# Nanobody design against a Coriobacteriaceae HPr domain-containing protein

A helix-borne methionine, ringed by nanobody side chains, stood out in the modelled site on this target, an HPr domain-containing protein from Coriobacteriaceae.

Target sequence: MVEFTHVVQGRAGLHARPVAEICSFAGSYDGKITLAFSGQTVSTTDVMGVMGLGARQGDELRFSVEGPDEQSTADRLRAKLESCL

Starting nanobody: EVQLVESGGGLVQPGRSLTLSCAASGFTLSNDVSGWYRQAPGKQRELVAAILDGYTFYADSVKGRFTISRDNAKNSIYLQMNSLRPEDTALYYCAIAIVRRGPDGGTKSYLYWGQGTQVTVSS

Structure prediction before any mutation:
Amino acid sequence: MVEFTHVVQGRAGLHARPVAEICSFAGSYDGKITLAFSGQTVSTTDVMGVMGLGARQGDELRFSVEGPDEQSTADRLRAKLESCL
Amino acid sequence: EVQLVESGGGLVQPGRSLTLSCAASGFTLSNDVSGWYRQAPGKQRELVAAILDGYTFYADSVKGRFTISRDNAKNSIYLQMNSLRPEDTALYYCAIAIVRRGPDGGTKSYLYWGQGTQVTVSS
Repeated sequence: MVEFTHVVQGRAGLHARPVAEICSFAGSYDGKITLAFSGQTVSTTDVMGVMGLGARQGDELRFSVEGPDEQSTADRLRAKLESCL
Repeated sequence: EVQLVESGGGLVQPGRSLTLSCAASGFTLSNDVSGWYRQAPGKQRELVAAILDGYTFYADSVKGRFTISRDNAKNSIYLQMNSLRPEDTALYYCAIAIVRRGPDGGTKSYLYWGQGTQVTVSS
């Protein structure tokens, strides 16, 4: 299991576009990716749950990647977050 | 006020099809995240399908059988359910996430839910 954090950079926060990109990334992975914020943890298979976290610019999100090739998957996910969120 | 009204549920035999509809009012569908959840007795509510920004998402248990669609002109969201199984028996909820200004002036997402429509798949 690989865990890391990402601070939301975009002024629009965790809105539909970055949520779609995160959940699409996670849908191609044969393991589990979860996202935690403000005491709530959701699976990235629950697109509406991810939207509902309501994270904004400056908020810290915790990601957990567990499964095959988890380190390389976490590295790729981190890069995607830096480009879209 | 945002309201979501589901319809199209019912009792059907295994292998049959149903189309669920969700009519939205008090809000115009656009780039929002829309989805269907279901909850069977004694189980947690689970995401069935979602549609956002050109992407569709499905639970593994329904892939290839269910199709979500959205018709912005009718302000409605649909779930086509084919090859229904007894395991699909549940109360089905429509949900949308709406982007609004938060209390501090930033942008925030809010979820809204319908009342649910019952789907029962039984011989």

All structures were computed, and each mutation's effect was judged from the predicted interface rather than measured. Numbering runs sequentially along each chain and follows no antibody convention.

That methionine, target Met48, lay against binder Val33, Tyr37 and Leu111. The binder's CDR2 loop covered target Ala16, Val19, Ala20 and Val47, while CDR3 reached target Met51, Gly52 and Arg56. Each variant was made from the working design, the best so far, and compared with it.

## 1. Leu52Val+Ser109Arg

Leu52Val+Ser109Arg left predicted binding essentially unchanged and was not kept. In CDR2, the shorter valine retained leucine's contacts with target Ala16, Val19, Ala20 and Val47. In CDR3, Arg109 exchanged packing against target Met51 for a hydrogen bond to the backbone of target Gly54. Binder Asp104 lost its salt bridge to target Arg56, possibly cancelling any gain.

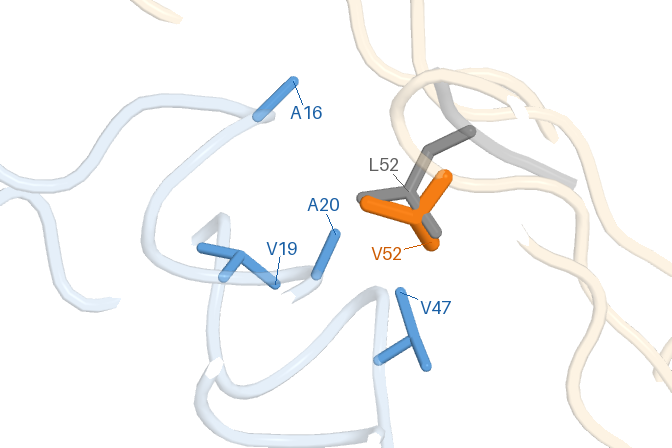
Leu52Val is shown with the old side chain gray, the new one orange, and target Ala16, Val19, Ala20 and Val47 blue. In every panel, a dashed line is a polar contact in that particular model; the discussion ignores those that don't recur across predictions.

## 2. Leu52Trp+Ser109Lys

With Leu52Trp+Ser109Lys, the modelled interaction got weaker. No reliable binding geometry emerged. Tryptophan may have been too bulky for leucine's place between target Ala16, Val19, Ala20 and Val47, although the lysine could also have contributed.

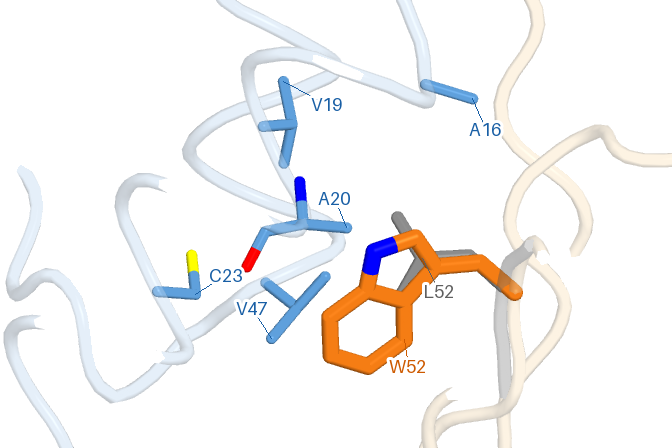
Leu52Trp is overlaid on the earlier design's pose beside target Ala16, Val19, Ala20, Cys23 and Val47.

## 3. Leu111Met

Leu111Met made no appreciable difference to predicted binding and was set aside. This CDR3 side chain still met target Met48 but no longer target Gly52. Binder Ser109 gained a hydrogen bond to the backbone of target Met51, while binder Leu52 lost target Val47, apparently an even trade.

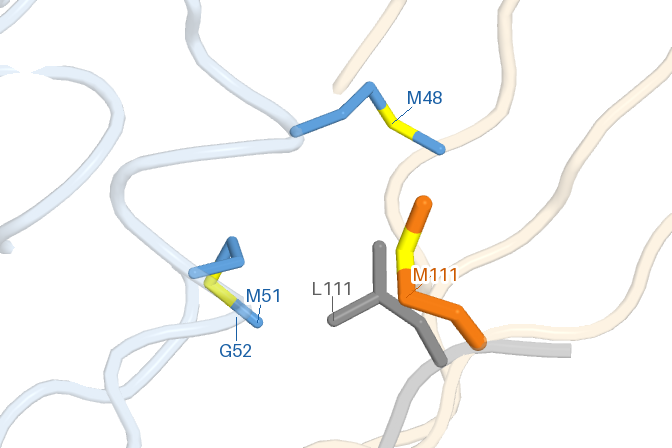
Leu111Met appears with target Met48, Met51 and Gly52.

## 4. Asp53Tyr+Ile96Trp

After Asp53Tyr+Ile96Trp, the modelled interaction was about as strong as before. In CDR2, tyrosine packing replaced the salt bridge to target Arg17, suggesting that the charge pair was replaceable. CDR3 position 96 only grazed target Met48 with either side chain, and CDR2 lost some contact with target Val19 and Val47. Neither mutation was retained.

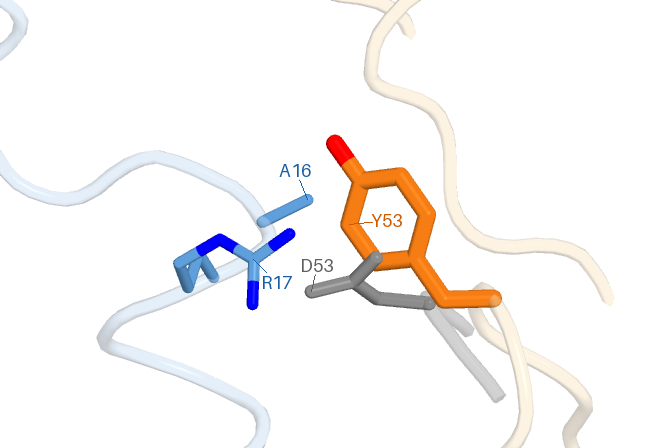
Asp53Tyr is drawn beside target Ala16 and Arg17.

## 5. Ala95Tyr+Ser109Ile

Ala95Tyr+Ser109Ile sharply reduced predicted binding. Both mutations enlarged small CDR3 residues: Ala95 had skirted target Met48, and Ser109 had rested against target Met51. Crowding was plausible, but the complex was too uncertain to implicate either mutation.

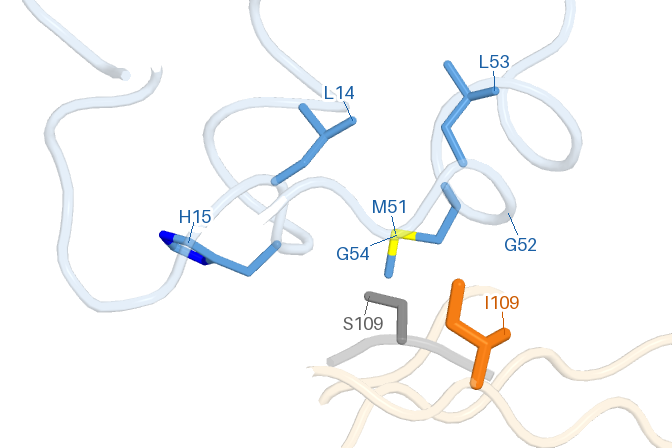
Ser109Ile is shown near target Leu14, His15, Met51, Gly52, Leu53 and Gly54.

## 6. Asn31Thr+Ala95Ile

Asn31Thr+Ala95Ile kept predicted binding roughly level and was not adopted. CDR1 position 31 remained at the fringe of target Ala16. Binder Ile95 now pressed against target Met48 as binder Leu111 let go, so the contact seemed merely to change hands. Binder Lys108 also reached target Gly54, without evident benefit.

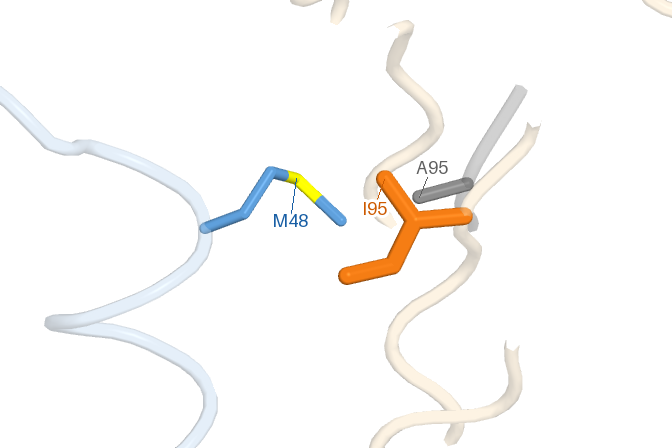
Ala95Ile appears next to target Met48.

## 7. Gly35Leu

Gly35Leu alone made the modelled interaction much weaker. This CDR1 glycine had sat just within reach of target Met48, and the variant could not be placed reliably. Having no side chain, glycine probably left room for the methionine or for neighboring binder residues.

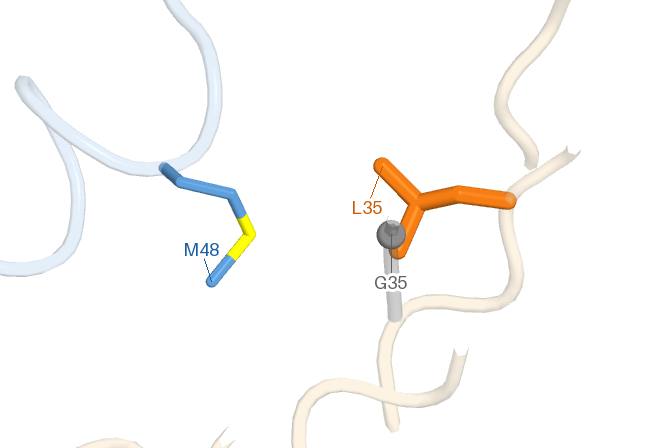
Gly35Leu is drawn with target Met48.

## 8. Val33Trp+Ala50Ile

With Val33Trp+Ala50Ile, predicted binding fell steeply. Val33 in CDR1 had contacted target Ala16, Met48 and Met51, and Ala50 in CDR2 had met target Val47. Enlarging residues that already touched the target may have forced the surfaces apart, though no trustworthy structure showed this.

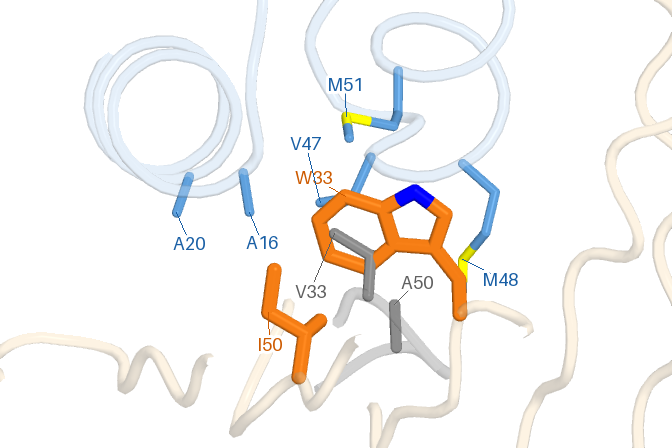
Val33Trp+Ala50Ile is shown among target Ala16, Ala20, Val47, Met48 and Met51.

## 9. Gly35Leu+Tyr55Asp

Gly35Leu+Tyr55Asp greatly weakened the modelled interaction and left the binder's placement uncertain. Aspartate removed a CDR2 ring that had covered target Ala20 and Ser24. Because Gly35Leu had caused a large loss by itself, the cost of removing that ring remained unknown.

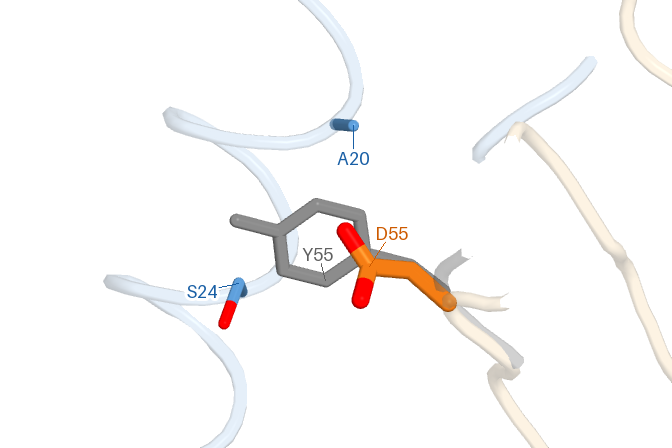
Tyr55Asp is superimposed on the earlier design's pose near target Ala20 and Ser24.

## 10. Ala50Val+Leu111Asp

Ala50Val+Leu111Asp brought a large reduction in predicted binding, with no dependable arrangement of the chains. Aspartate put a charge where leucine had covered target Met48 and Gly52, and burying an unpaired charge is generally costly. Valine may also have crowded target Val47.

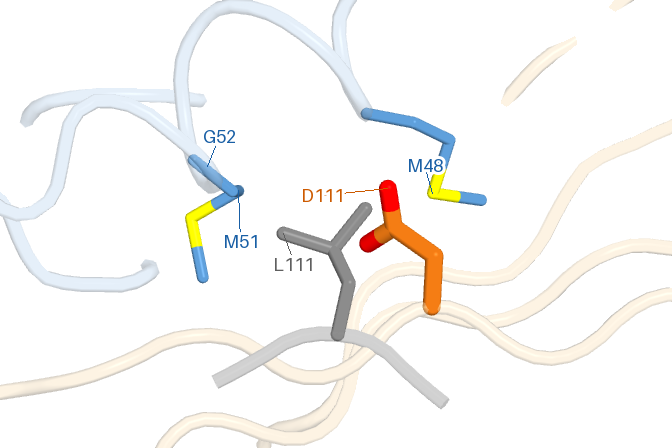
Leu111Asp appears beside target Met48, Met51 and Gly52.

## 11. Ala97Leu

Ala97Leu improved predicted binding and gave a new working design. In CDR3, alanine had touched target Met51, whereas leucine extended to target Gly52 as well. A helical glycine leaves a shallow hollow, which the longer nonpolar side chain plausibly filled. Binder Ser109 also gained a hydrogen bond to that glycine's backbone. These gains apparently outweighed CDR2's loss of some packing against target Val47 and Ser24.

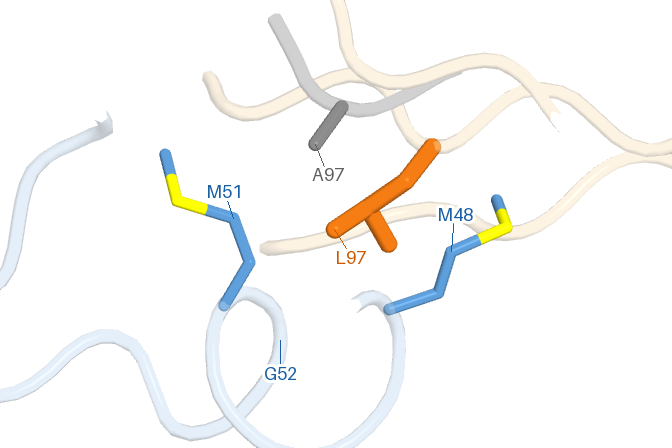
Ala97Leu is shown with target Met48, Met51 and Gly52.

## 12. Gly35His+Val99Ile

Under Gly35His+Val99Ile, the modelled interaction became far weaker. The original residues had only brushed target Met48 and Met51, respectively, and the new contacts could not be established. Lack of room at binder position 35 again seemed likely, although Val99Ile was not tested separately.

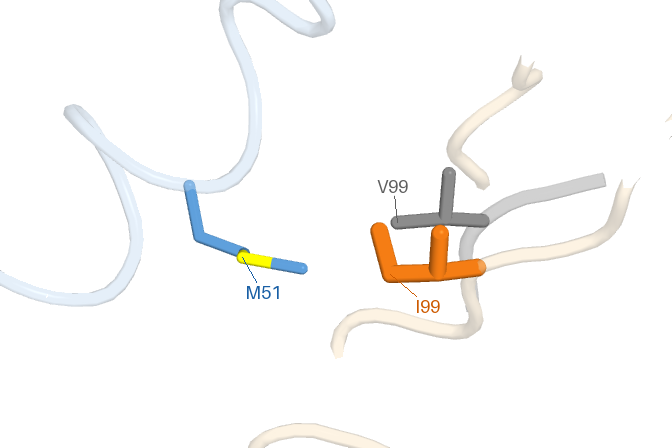
Val99Ile is overlaid on the earlier design's pose beside target Met51.

## 13. Phe57Gly

Phe57Gly reduced predicted binding. The CDR2 ring had spanned target Ala20, Cys23 and Val47, while glycine made no lasting contact. Binder Val33 picked up target Val47 and binder Tyr55 picked up target Ser24, but these seemingly could not replace the ring's nonpolar coverage.

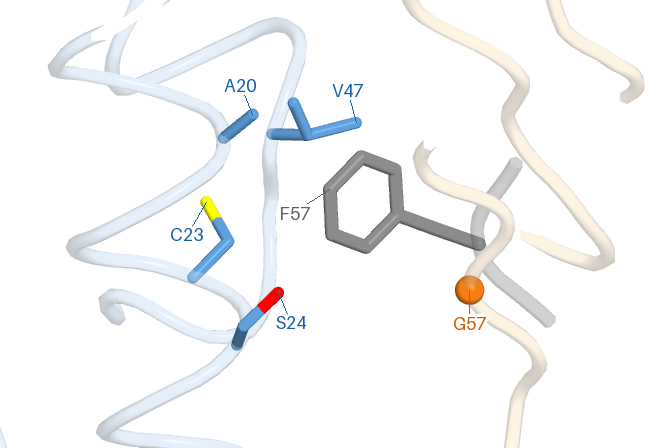
Phe57Gly is drawn with target Ala20, Cys23, Ser24 and Val47.

## 14. Gly54Glu+Val99Gln

Gly54Glu+Val99Gln strengthened the modelled interaction, and both mutations entered the working design. Where Val99 in CDR3 had scarcely reached target Met51, the longer, polar glutamine hydrogen-bonded to its backbone. Binder position 54 in CDR2 had no persistent target contact before or after. The new bond was therefore the likelier explanation, though no variant isolated it.

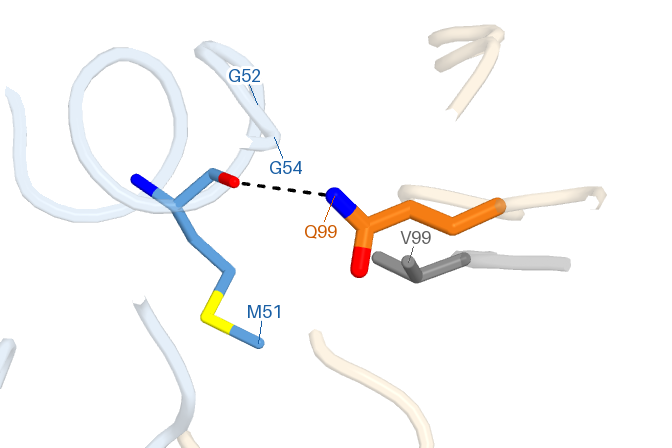
Val99Gln appears with target Met51, Gly52 and Gly54.

## 15. Leu97Ile+Leu111Gln

With Leu97Ile+Leu111Gln, predicted binding dropped. Isoleucine, which branches nearer the backbone, kept target Met51 but exchanged target Gly52 for Met48. Binder position 111 remained marginal to target Met48, and binder Leu52 and Asp53 lost target Met51 and Ala16, respectively. Either uncovering the glycine or adding polarity near Met48 could have been responsible.

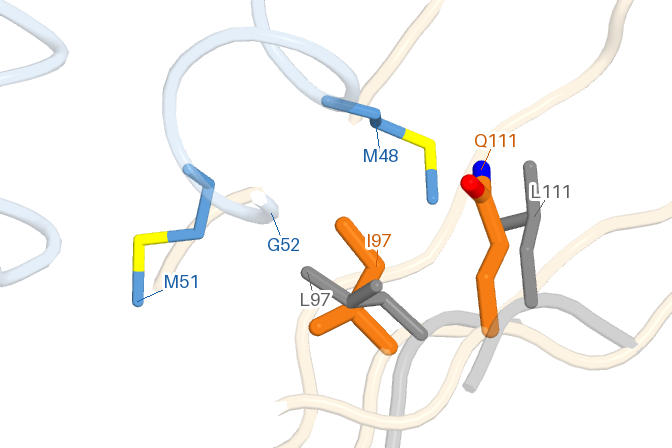
Leu97Ile+Leu111Gln is shown beside target Met48, Met51 and Gly52.

## 16. Ser34Asp+Gly35Glu

Ser34Asp+Gly35Glu left the modelled interaction much weaker, without a credible bound structure. Both CDR1 residues had bordered target Met48. Acidic groups would suit that nonpolar neighbor poorly, although adding bulk at binder position 35 might have been enough.

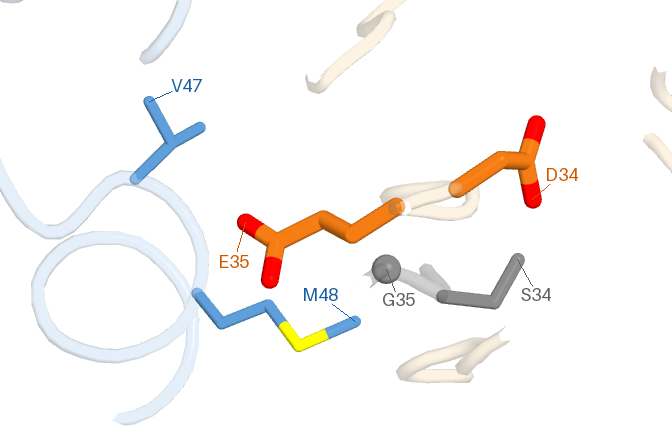
Ser34Asp+Gly35Glu is drawn near target Val47 and Met48.

## 17. Ser34Thr+Leu111Met

For Ser34Thr+Leu111Met, predicted binding was improved, and both mutations were carried forward. Flexible Met111 settled against target Met48, which leucine by then only skimmed, while Thr34 stayed as peripheral as serine had been. Binder Thr107 gained target Arg56, and binder Leu52 lost target Met51. Since Leu111Met had been neutral in variant 3, the gain may have depended on Thr34 or on the mutations adopted in between.

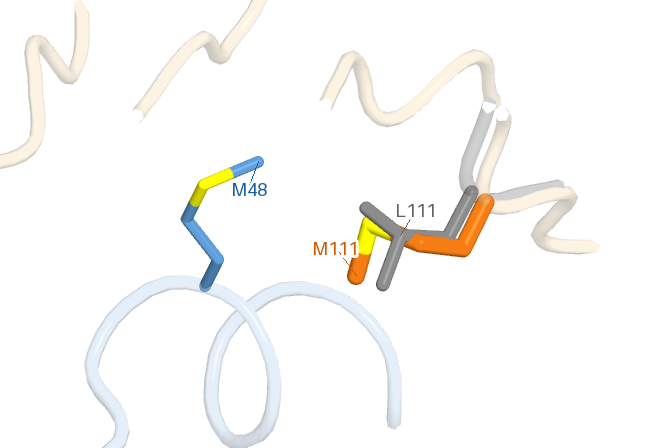
Leu111Met is shown next to target Met48.

## 18. Val33Tyr+Leu97Trp

Val33Tyr+Leu97Trp markedly reduced predicted binding. Both rings touched target Met51, but Tyr33 traded target Met48 for Ala16, and Trp97 lost target Gly52. Binder Gln99 lost its backbone hydrogen bond to the target, and binder Leu47 parted from target Met48. The bulk probably disturbed the fit, outweighing relief of a like-charge approach between binder Arg101 and target Arg56.

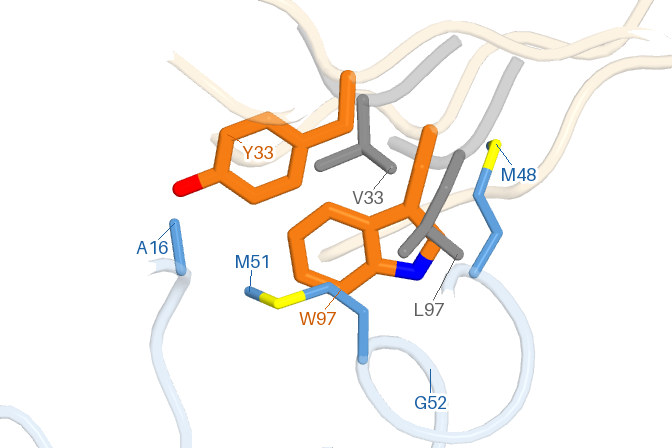
Val33Tyr+Leu97Trp appears with target Ala16, Met48, Met51 and Gly52.

## The resulting design

The best design was variant 17, carrying Ser34Thr+Gly54Glu+Ala97Leu+Val99Gln+Leu111Met. Its interface was modelled with confidence, and its predicted binding was far better than the starting nanobody's.

Final sequence: EVQLVESGGGLVQPGRSLTLSCAASGFTLSNDVTGWYRQAPGKQRELVAAILDEYTFYADSVKGRFTISRDNAKNSIYLQMNSLRPEDTALYYCAILIQRRGPDGGTKSYMYWGQGTQVTVSS

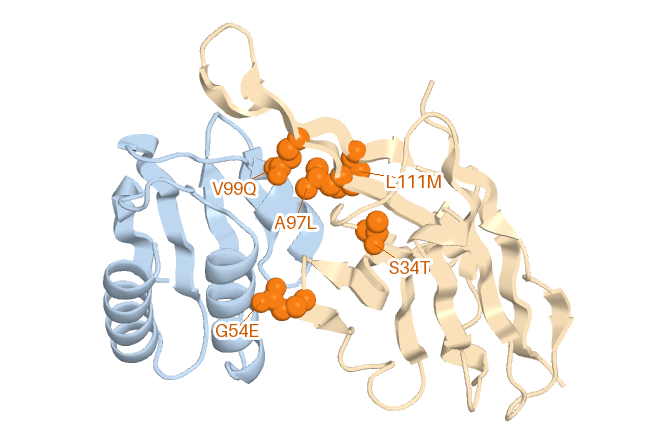
The final complex shows the target in pale blue, the binder in pale orange, and side chains that differ from the start as orange spheres.

## What the predictions favored

The predictions favored a close nonpolar fit around target Met48, Met51 and Gly52, supplied by binder Val33, Leu97 and Met111, with glycine retained at binder position 35. They also favored keeping binder Phe57 over target Ala20, Cys23 and Val47. At the edge, polar binder Gln99 and Ser109 hydrogen-bonded to the target backbone. Binder framework residues Tyr37 and Leu47 contacted target Asp46 and Met48 but were never varied.

The clearest things to avoid were bulk at binder position 35 and removal of the Phe57 ring. Paired mutations argued less directly against aromatics at binder positions 33, 52, 95 and 97, larger residues at 50, and charged or polar residues at 111.